The starting design is a helical minibinder of 94 residues that lays its second helix across a DUF6455 domain-containing protein from Rhodobacterales, with its first and fourth helices in support.

Target sequence: MQSLGDPLYHFRLMARMGKAVGADLTSAFAAGEISHADWAAMITRCRGCGAPDLCEAFLSANDRAEAPVPGCRNADALLQLKDRSA

Starting design: SLKEKRVLLELLEEALKIDDNEEFLNVLLIIRAFVVAMRDKGVKDKEFIKKVISKLKEIKEMVKNNPEKYRKYYDTNIKIIDSIISIAEEILKN

Computed backbone of the complex, before any changes:
């Protein structure tokens, strides 16, 4: 298997992206809204991303956004969490 | 696999140092994902797994001894740690 990106680095990017679009990953997990398998899939997708620099640049330029950076492998998952948080 | 063991040990040490409640909970979830993967791959290094269990028990005692620090997600943190220990103990039985 190819090397996956650093787990803490990618988690922090994923968490920042969640905050930017209004999706609270930690609260969703603690409330039982996402499973262990769902969470594990999200972090694995993020760690497999080849463009973390684009993610960082997007987050540096945007405190808030309606959607994650184009190409984010967790865009659908984050937007679903955003819709449920309302 | 040797990289994965090193990363897991680093994550366990990081958990002992984290002050942020949200980061702590999510580091535990990362640790769980690593242990699940090792079970699913049939990892047989039982001495390593005993070391992982020992560190998880240390982390659990830290949470139990500092309930104000971990107040926000206390029950969730304990449940996650116990889940990881249970999975690691499954590896030892096989």
């Amino acid at each position: 298997m190819q090397s996956l990106g650093d787990p803490l680095y990618h988690f922090r990017l994923m968490a920042r992206m969640g905050k930017a679009v209004g999706a609270d990953l930690t609260s969703a997990f603690a409330a039982g809204e996402i499973s262990h398998a769902d969470w594990a899939a999200m972090i694995t997708r993020c760690r497999g991303c080849g463009a973390p620099d684009l993610c960082e640049a997007f987050l540096s330029a945007n405190d808030r956004a309606e959607a994650p950076v184009p190409g984010c492998r967790n865009a659908d998952a984050l937007l679903q969490l955003k819709d449920r948080s309302a | 696999s040797l990289k994965e063991k090193r990363v897991l040990l680093e994550l366990l040490e990081e958990a002992l140092k984290i002050d942020d409640n949200e980061e702590f909970l999510n580091v535990l979830l990362i640790i769980r994902a690593f242990v699940v993967a090792m079970r699913d791959k049939g990892v047989k290094d039982k001495e390593f797994i005993k070391k992982v269990i020992s560190k998880l028990k240390e982390i659990k005692e830290m949470v139990k001894n500092n309930p104000e620090k971990y107040r926000k997600y206390y029950d969730t943190n304990i449940k996650i740690i116990d889940s990881i220990i249970s999975i690691a103990e499954e590896i030892l039985k096989n």

Binder Asn26, Leu29 and Ile30 cover a largely aromatic patch formed by target Pro7, Phe11, Phe29 and Trp39, while binder Glu23 forms a salt bridge with target Arg12. The structures and outcomes described here are all predictions, with no affinity measurement behind them. Each variant is made from the best so far, the working design, and takes its place only by outperforming it.

The first design combines L29Y and R32L in helix 2, where Leu29 rests on target Phe29 and Trp39, and Arg32 on target His36. Predicted binding is reduced. The binder adopts another pose, with Tyr29 against target Pro7, Phe11 and Ile43, and Leu32 against Phe11, suggesting that the original seat accommodates this pair poorly.

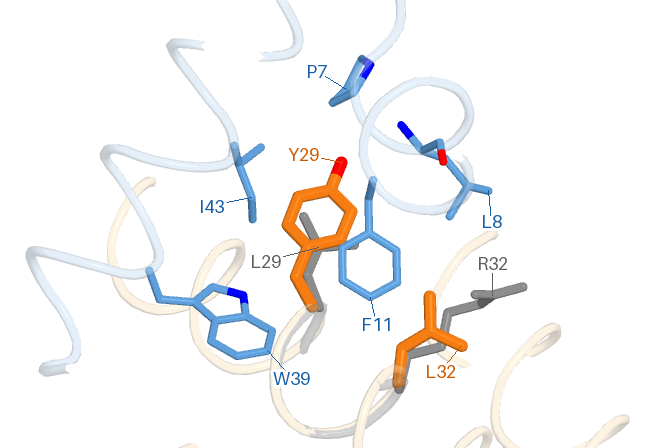
L29Y and R32L near target Pro7, Phe11 and Ile43, with the old binder laid onto the new pose (old side chains gray, new ones orange, target residues blue). These views use one predicted model apiece and draw its polar contacts as dashes; a bond that most other predictions lack is treated as absent in the text.

N26M replaces an amide that touches target Phe11 and Trp39 and hydrogen-bonds to Thr26 and Trp39. Predicted binding is essentially unchanged. Methionine lies against target Phe11, Leu25, Thr26 and Trp39, so broader nonpolar contact may offset the lost hydrogen bonds.

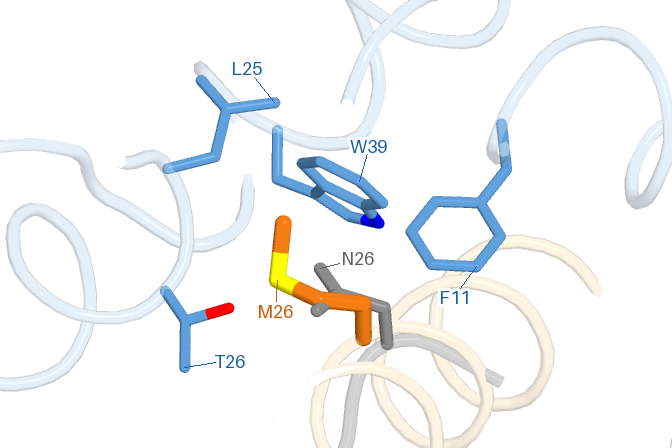
N26M among target Phe11, Leu25, Thr26 and Trp39.

E23Y removes the salt bridge to target Arg12, while I30F enlarges a side chain touching target Pro7, Phe11 and Trp39. Computed binding stays about level. Tyr23 hydrogen-bonds to Arg12 and meets target Phe11 and Ala15, and Phe30 additionally reaches target Ile43. These gains may only balance the lost charge pair.

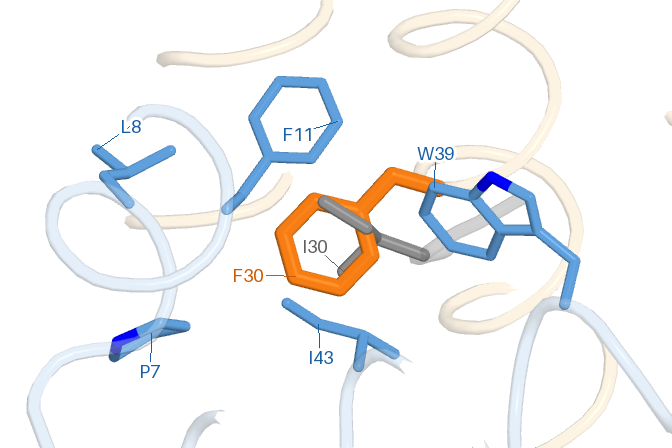
I30F beside target Pro7, Phe11, Trp39 and Ile43.

L11M and L29M put methionine in place of two leucines, one grazing target Leu8 and the other seated on target Phe29 and Trp39. Computed binding goes down sharply, and the binder cannot be placed reliably. Losing the branched shape of Leu29 is a plausible cause, though the replacements are not separated.

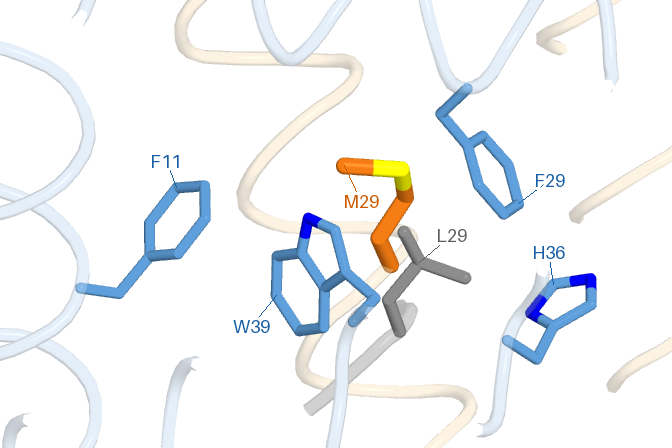
L29M with target Phe11, Phe29, His36 and Trp39.

I30L and I80T alter the isoleucine on target Pro7, Phe11 and Trp39 and the helix 4 isoleucine on target Phe29. This design outperforms the start in silico and becomes the working design. Leu30 keeps Pro7 and Trp39, while Thr80 only brushes the target. Binder Glu22 gains a salt bridge to target Lys19 and a hydrogen bond to Thr26, and binder Leu25 reaches target Phe29, so the pair may let helix 2 settle more favorably.

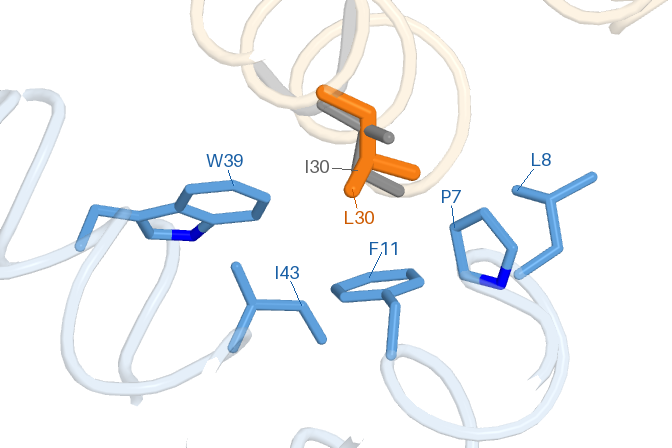
I30L near target Pro7, Phe11 and Trp39.

R32N shortens the side chain lying against target His36. Predicted binding is greatly reduced. Asn32 still touches His36 and new contacts appear elsewhere, but binder Asn26 loses target Trp39 and binder Glu14 loses target Leu8. The long arginine may help maintain the seating of the whole interface.

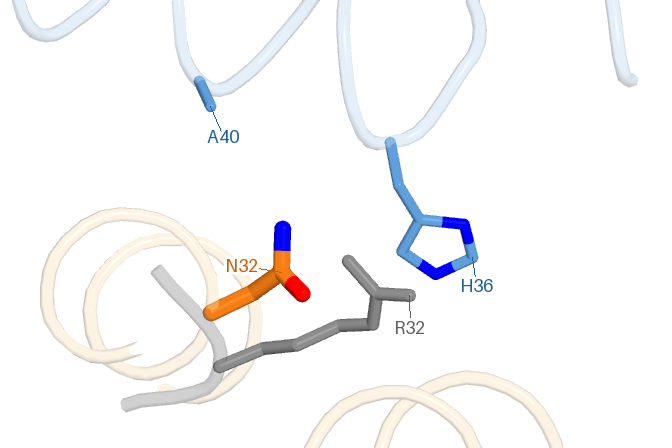
R32N beside target His36 and Ala40.

E22L removes the carboxylate paired with target Lys19, and L30Y replaces the leucine on target Pro7 and Trp39. The design underperforms by a wide margin in silico and has no dependable docking arrangement. The lost salt bridge, a bulky phenol in the nonpolar patch, or both could be responsible.

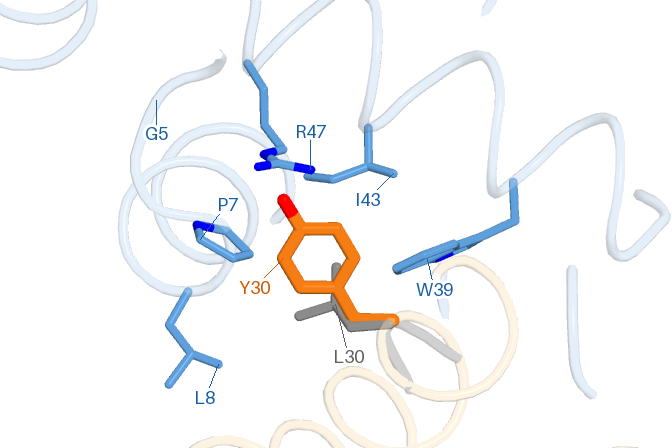
L30Y laid onto the earlier design's pose, near target Pro7, Trp39, Ile43 and Arg47.

I31S changes a helix 2 residue without lasting target contact, and T76I a helix 4 residue touching target Phe29 and Ala30. Computed binding goes down. Ile76 retains only Phe29, and binder Glu14 and Leu25 lose contacts. Serine might also weaken the binder's internal packing.

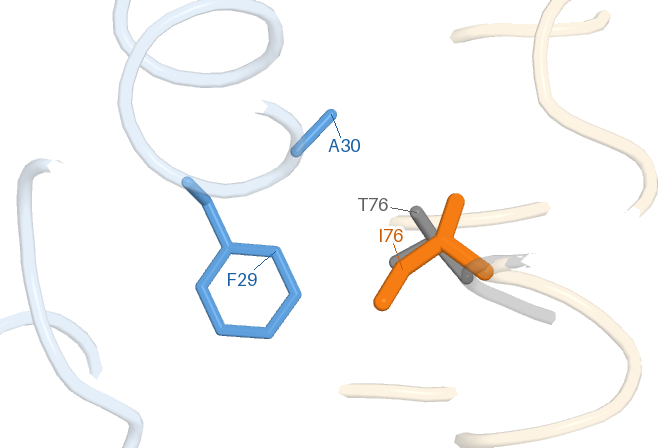
T76I beside target Phe29 and Ala30.

In E14G with T80Y, the outgoing glutamate leans on target Leu8 and the threonine skims target Phe29 and His36. Predicted binding falls steeply, leaving the pose uncertain. Glycine may loosen helix 1, and tyrosine may crowd the edge of the site.

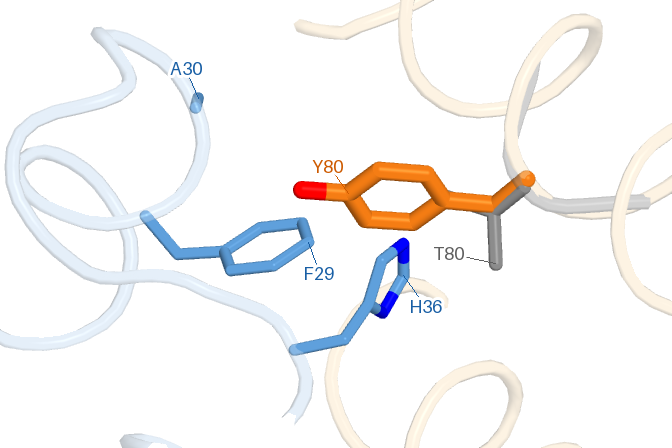
T80Y laid onto the earlier design's pose, with target Phe29, Ala30 and His36.

T80L changes that same lightly engaged threonine, together with L16F at a helix 1 position that holds no target residue. Predicted binding is reduced. Leu80 only grazes target His36 and Phe16 remains unengaged, so the contacts offer little explanation.

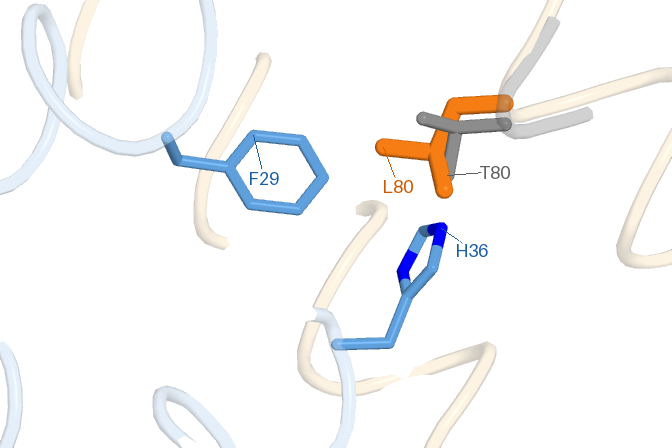
T80L near target Phe29 and His36.

L25Y enlarges the helix 2 leucine resting on target Phe29. Computed binding drops markedly. The binder moves to a different pose, in which Tyr25 meets target Pro7 and hydrogen-bonds to Arg47. The ring probably fits poorly in the space that leucine occupied.

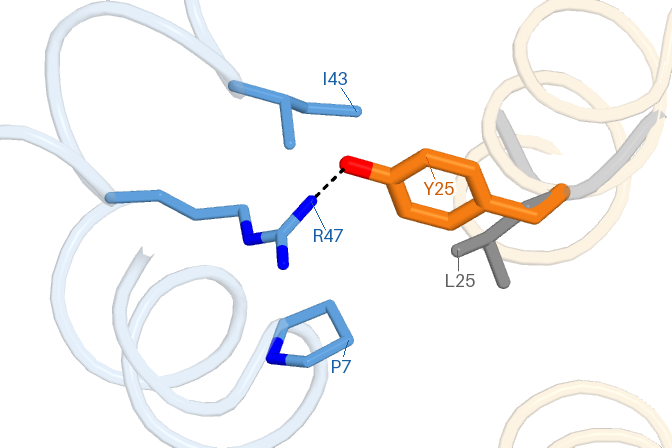
L25Y with target Pro7, Ile43 and Arg47, the old binder laid onto the new pose.

E22Q neutralizes a glutamate that pairs with target Lys19, hydrogen-bonds to Thr26 and lies near the like-charged Asp24. The design underperforms in silico. Gln22 keeps the hydrogen bond but loses the salt bridge, which suggests that attraction to Lys19 outweighs repulsion from Asp24.

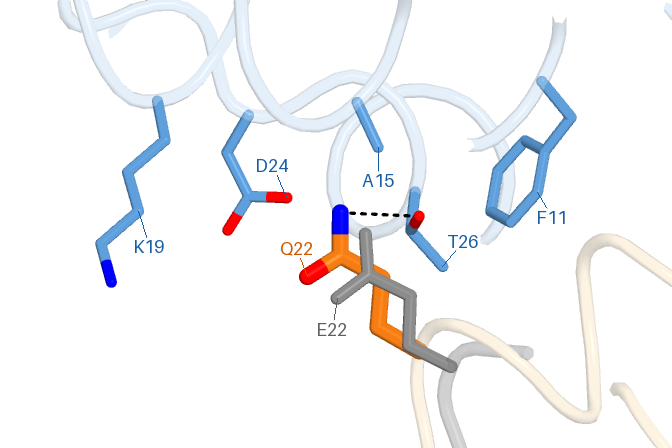
E22Q among target Lys19, Asp24 and Thr26.

E14R reverses the charge of the residue on target Leu8, and L29I moves the branch point of the leucine on target Phe29 and Trp39. Predicted binding is much reduced, and no trustworthy pose emerges. Arginine may be repelled by target Arg12, and isoleucine may fit the aromatic pair less well.

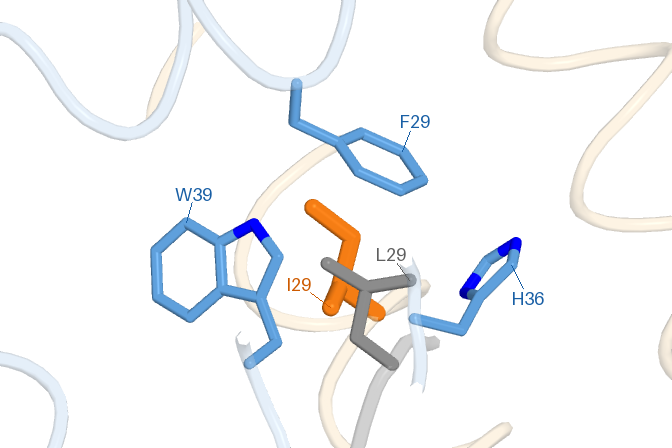
L29I with target Phe29, His36 and Trp39.

V27L lengthens a helix 2 valine that scarcely reaches target Leu8. Computed binding goes up substantially, and this becomes the working design. Leu27 now contacts target Phe11, as does binder Leu30. Fuller burial of that ring appears to outweigh the hydrogen bonds lost between binder Glu22 and target Thr26 and between binder Asn26 and target Trp39.

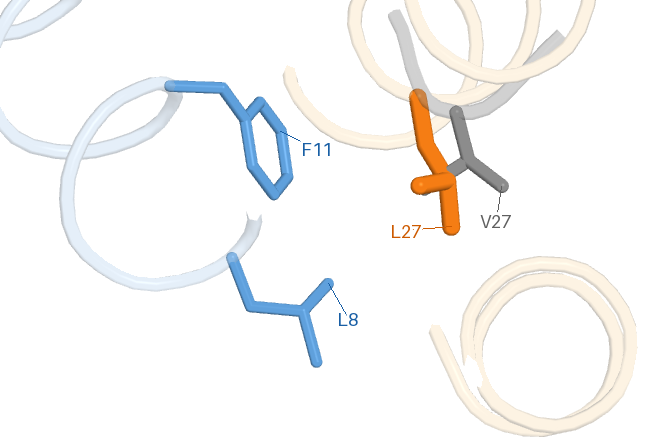
V27L beside target Leu8 and Phe11.

L30P replaces a leucine that now touches target Pro7, Phe11, Trp39 and Ile43. The design underperforms severely in silico, with no well-defined placement. Proline lacks a backbone NH, so it probably distorts helix 2 as well as removing central contacts.

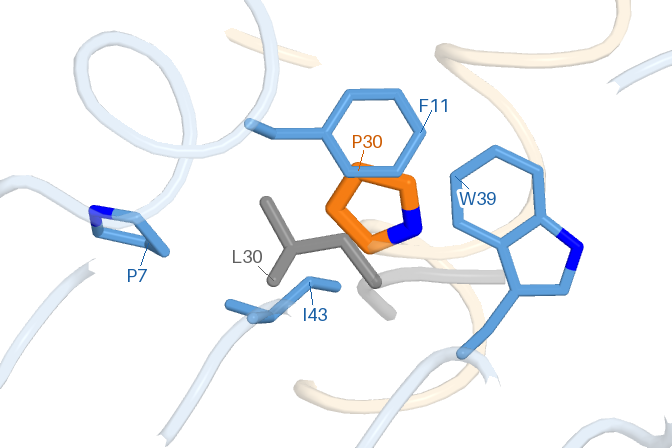
L30P with target Pro7, Phe11, Trp39 and Ile43.

V7E puts a charge where valine touches target Pro7, and E22D shortens the partner of target Lys19. Predicted binding is improved, and both replacements are carried forward. Glu7 keeps Pro7 and adds a salt bridge to target Arg47, while Asp22 preserves the Lys19 pairing. Binder Leu11 and Phe34 also reach target Pro7 and Arg47, respectively. The added charge pair is a plausible contributor, although neither replacement is tested alone.

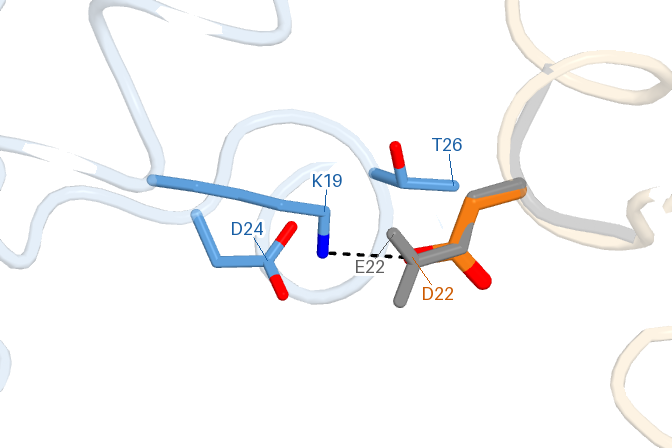
E22D among target Lys19, Asp24 and Thr26.

I18T alters a loop residue in faint contact with target Arg12, and M38I a helix 2 residue with no persistent target partner. Predicted binding is about the same. Neither new side chain engages the target steadily, consistent with their peripheral positions.

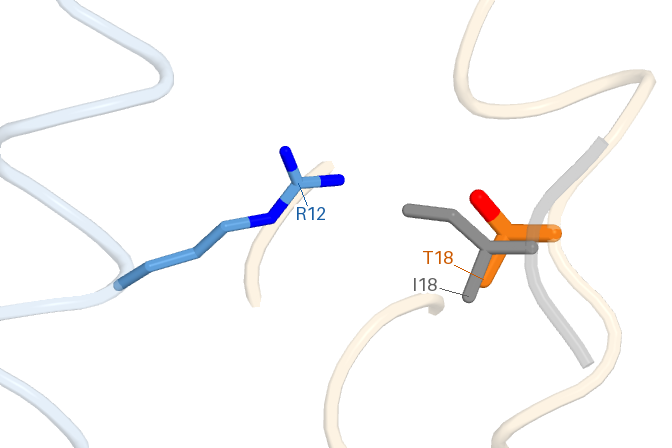
I18T near target Arg12.

E10N and L11I change neighbors in helix 1, the first free of steady contact and the second against target Pro7 and Leu8. Computed binding hardly moves. Ile11 keeps both partners and Asn10 has none, which may explain the tolerance despite some lost contacts at binder Glu23 and Asn26.

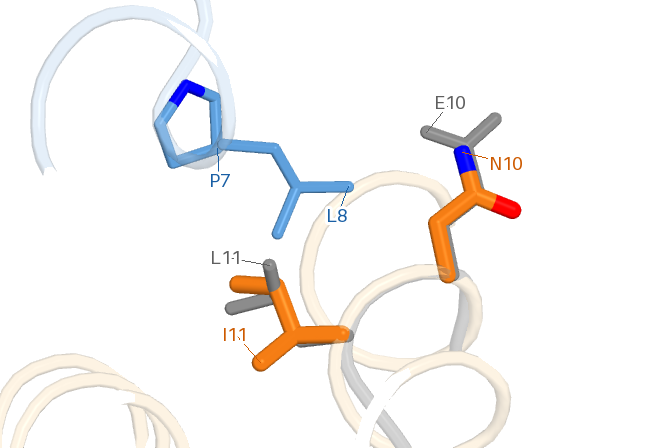
L11I and E10N near target Pro7 and Leu8.

L29F puts a ring in place of the leucine on target Phe29 and Trp39. Predicted binding is strongly reduced. The ring retains both partners and adds target His36, but binder Tyr73 loses target Ala30 and binder Thr76 loses target Phe29. The extra bulk may prop that side of the binder away from the surface.

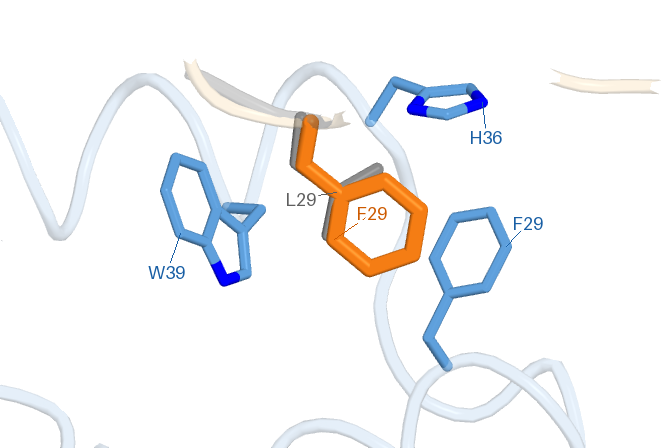
L29F against target Phe29, His36 and Trp39.

The best design overall carries V7E, E22D, V27L, I30L and I80T, and it far outperforms the start in silico, with a confidently modelled interface.

Final design: SLKEKRELLELLEEALKIDDNDEFLNLLLLIRAFVVAMRDKGVKDKEFIKKVISKLKEIKEMVKNNPEKYRKYYDTNIKTIDSIISIAEEILKN

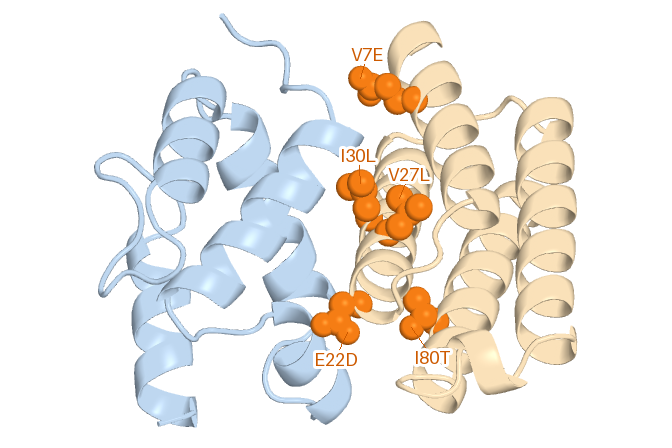
The final complex, with the target pale blue, the binder pale orange and side chains that differ from the start as orange spheres.

The predictions favor a binder whose second helix presents leucines to the target's aromatic patch: Leu27 on target Phe11, Leu29 on target Phe29 and Trp39, and Leu30 among target Pro7, Phe11, Trp39 and Ile43. Binder position 29 looks especially demanding, since every design that changes it loses predicted binding, though only phenylalanine is tried alone. Position 26 accepts either asparagine or methionine.

Around this center, they favor acidic side chains at binder positions 7, 22 and 23, facing target Arg47, Lys19 and Arg12, along with the long Arg32 against target His36 and, less certainly, a small threonine at position 80. They disfavor aromatic bulk at binder positions 25 and 29, loss of the charge at 22, asparagine at 32 and proline in the central helix.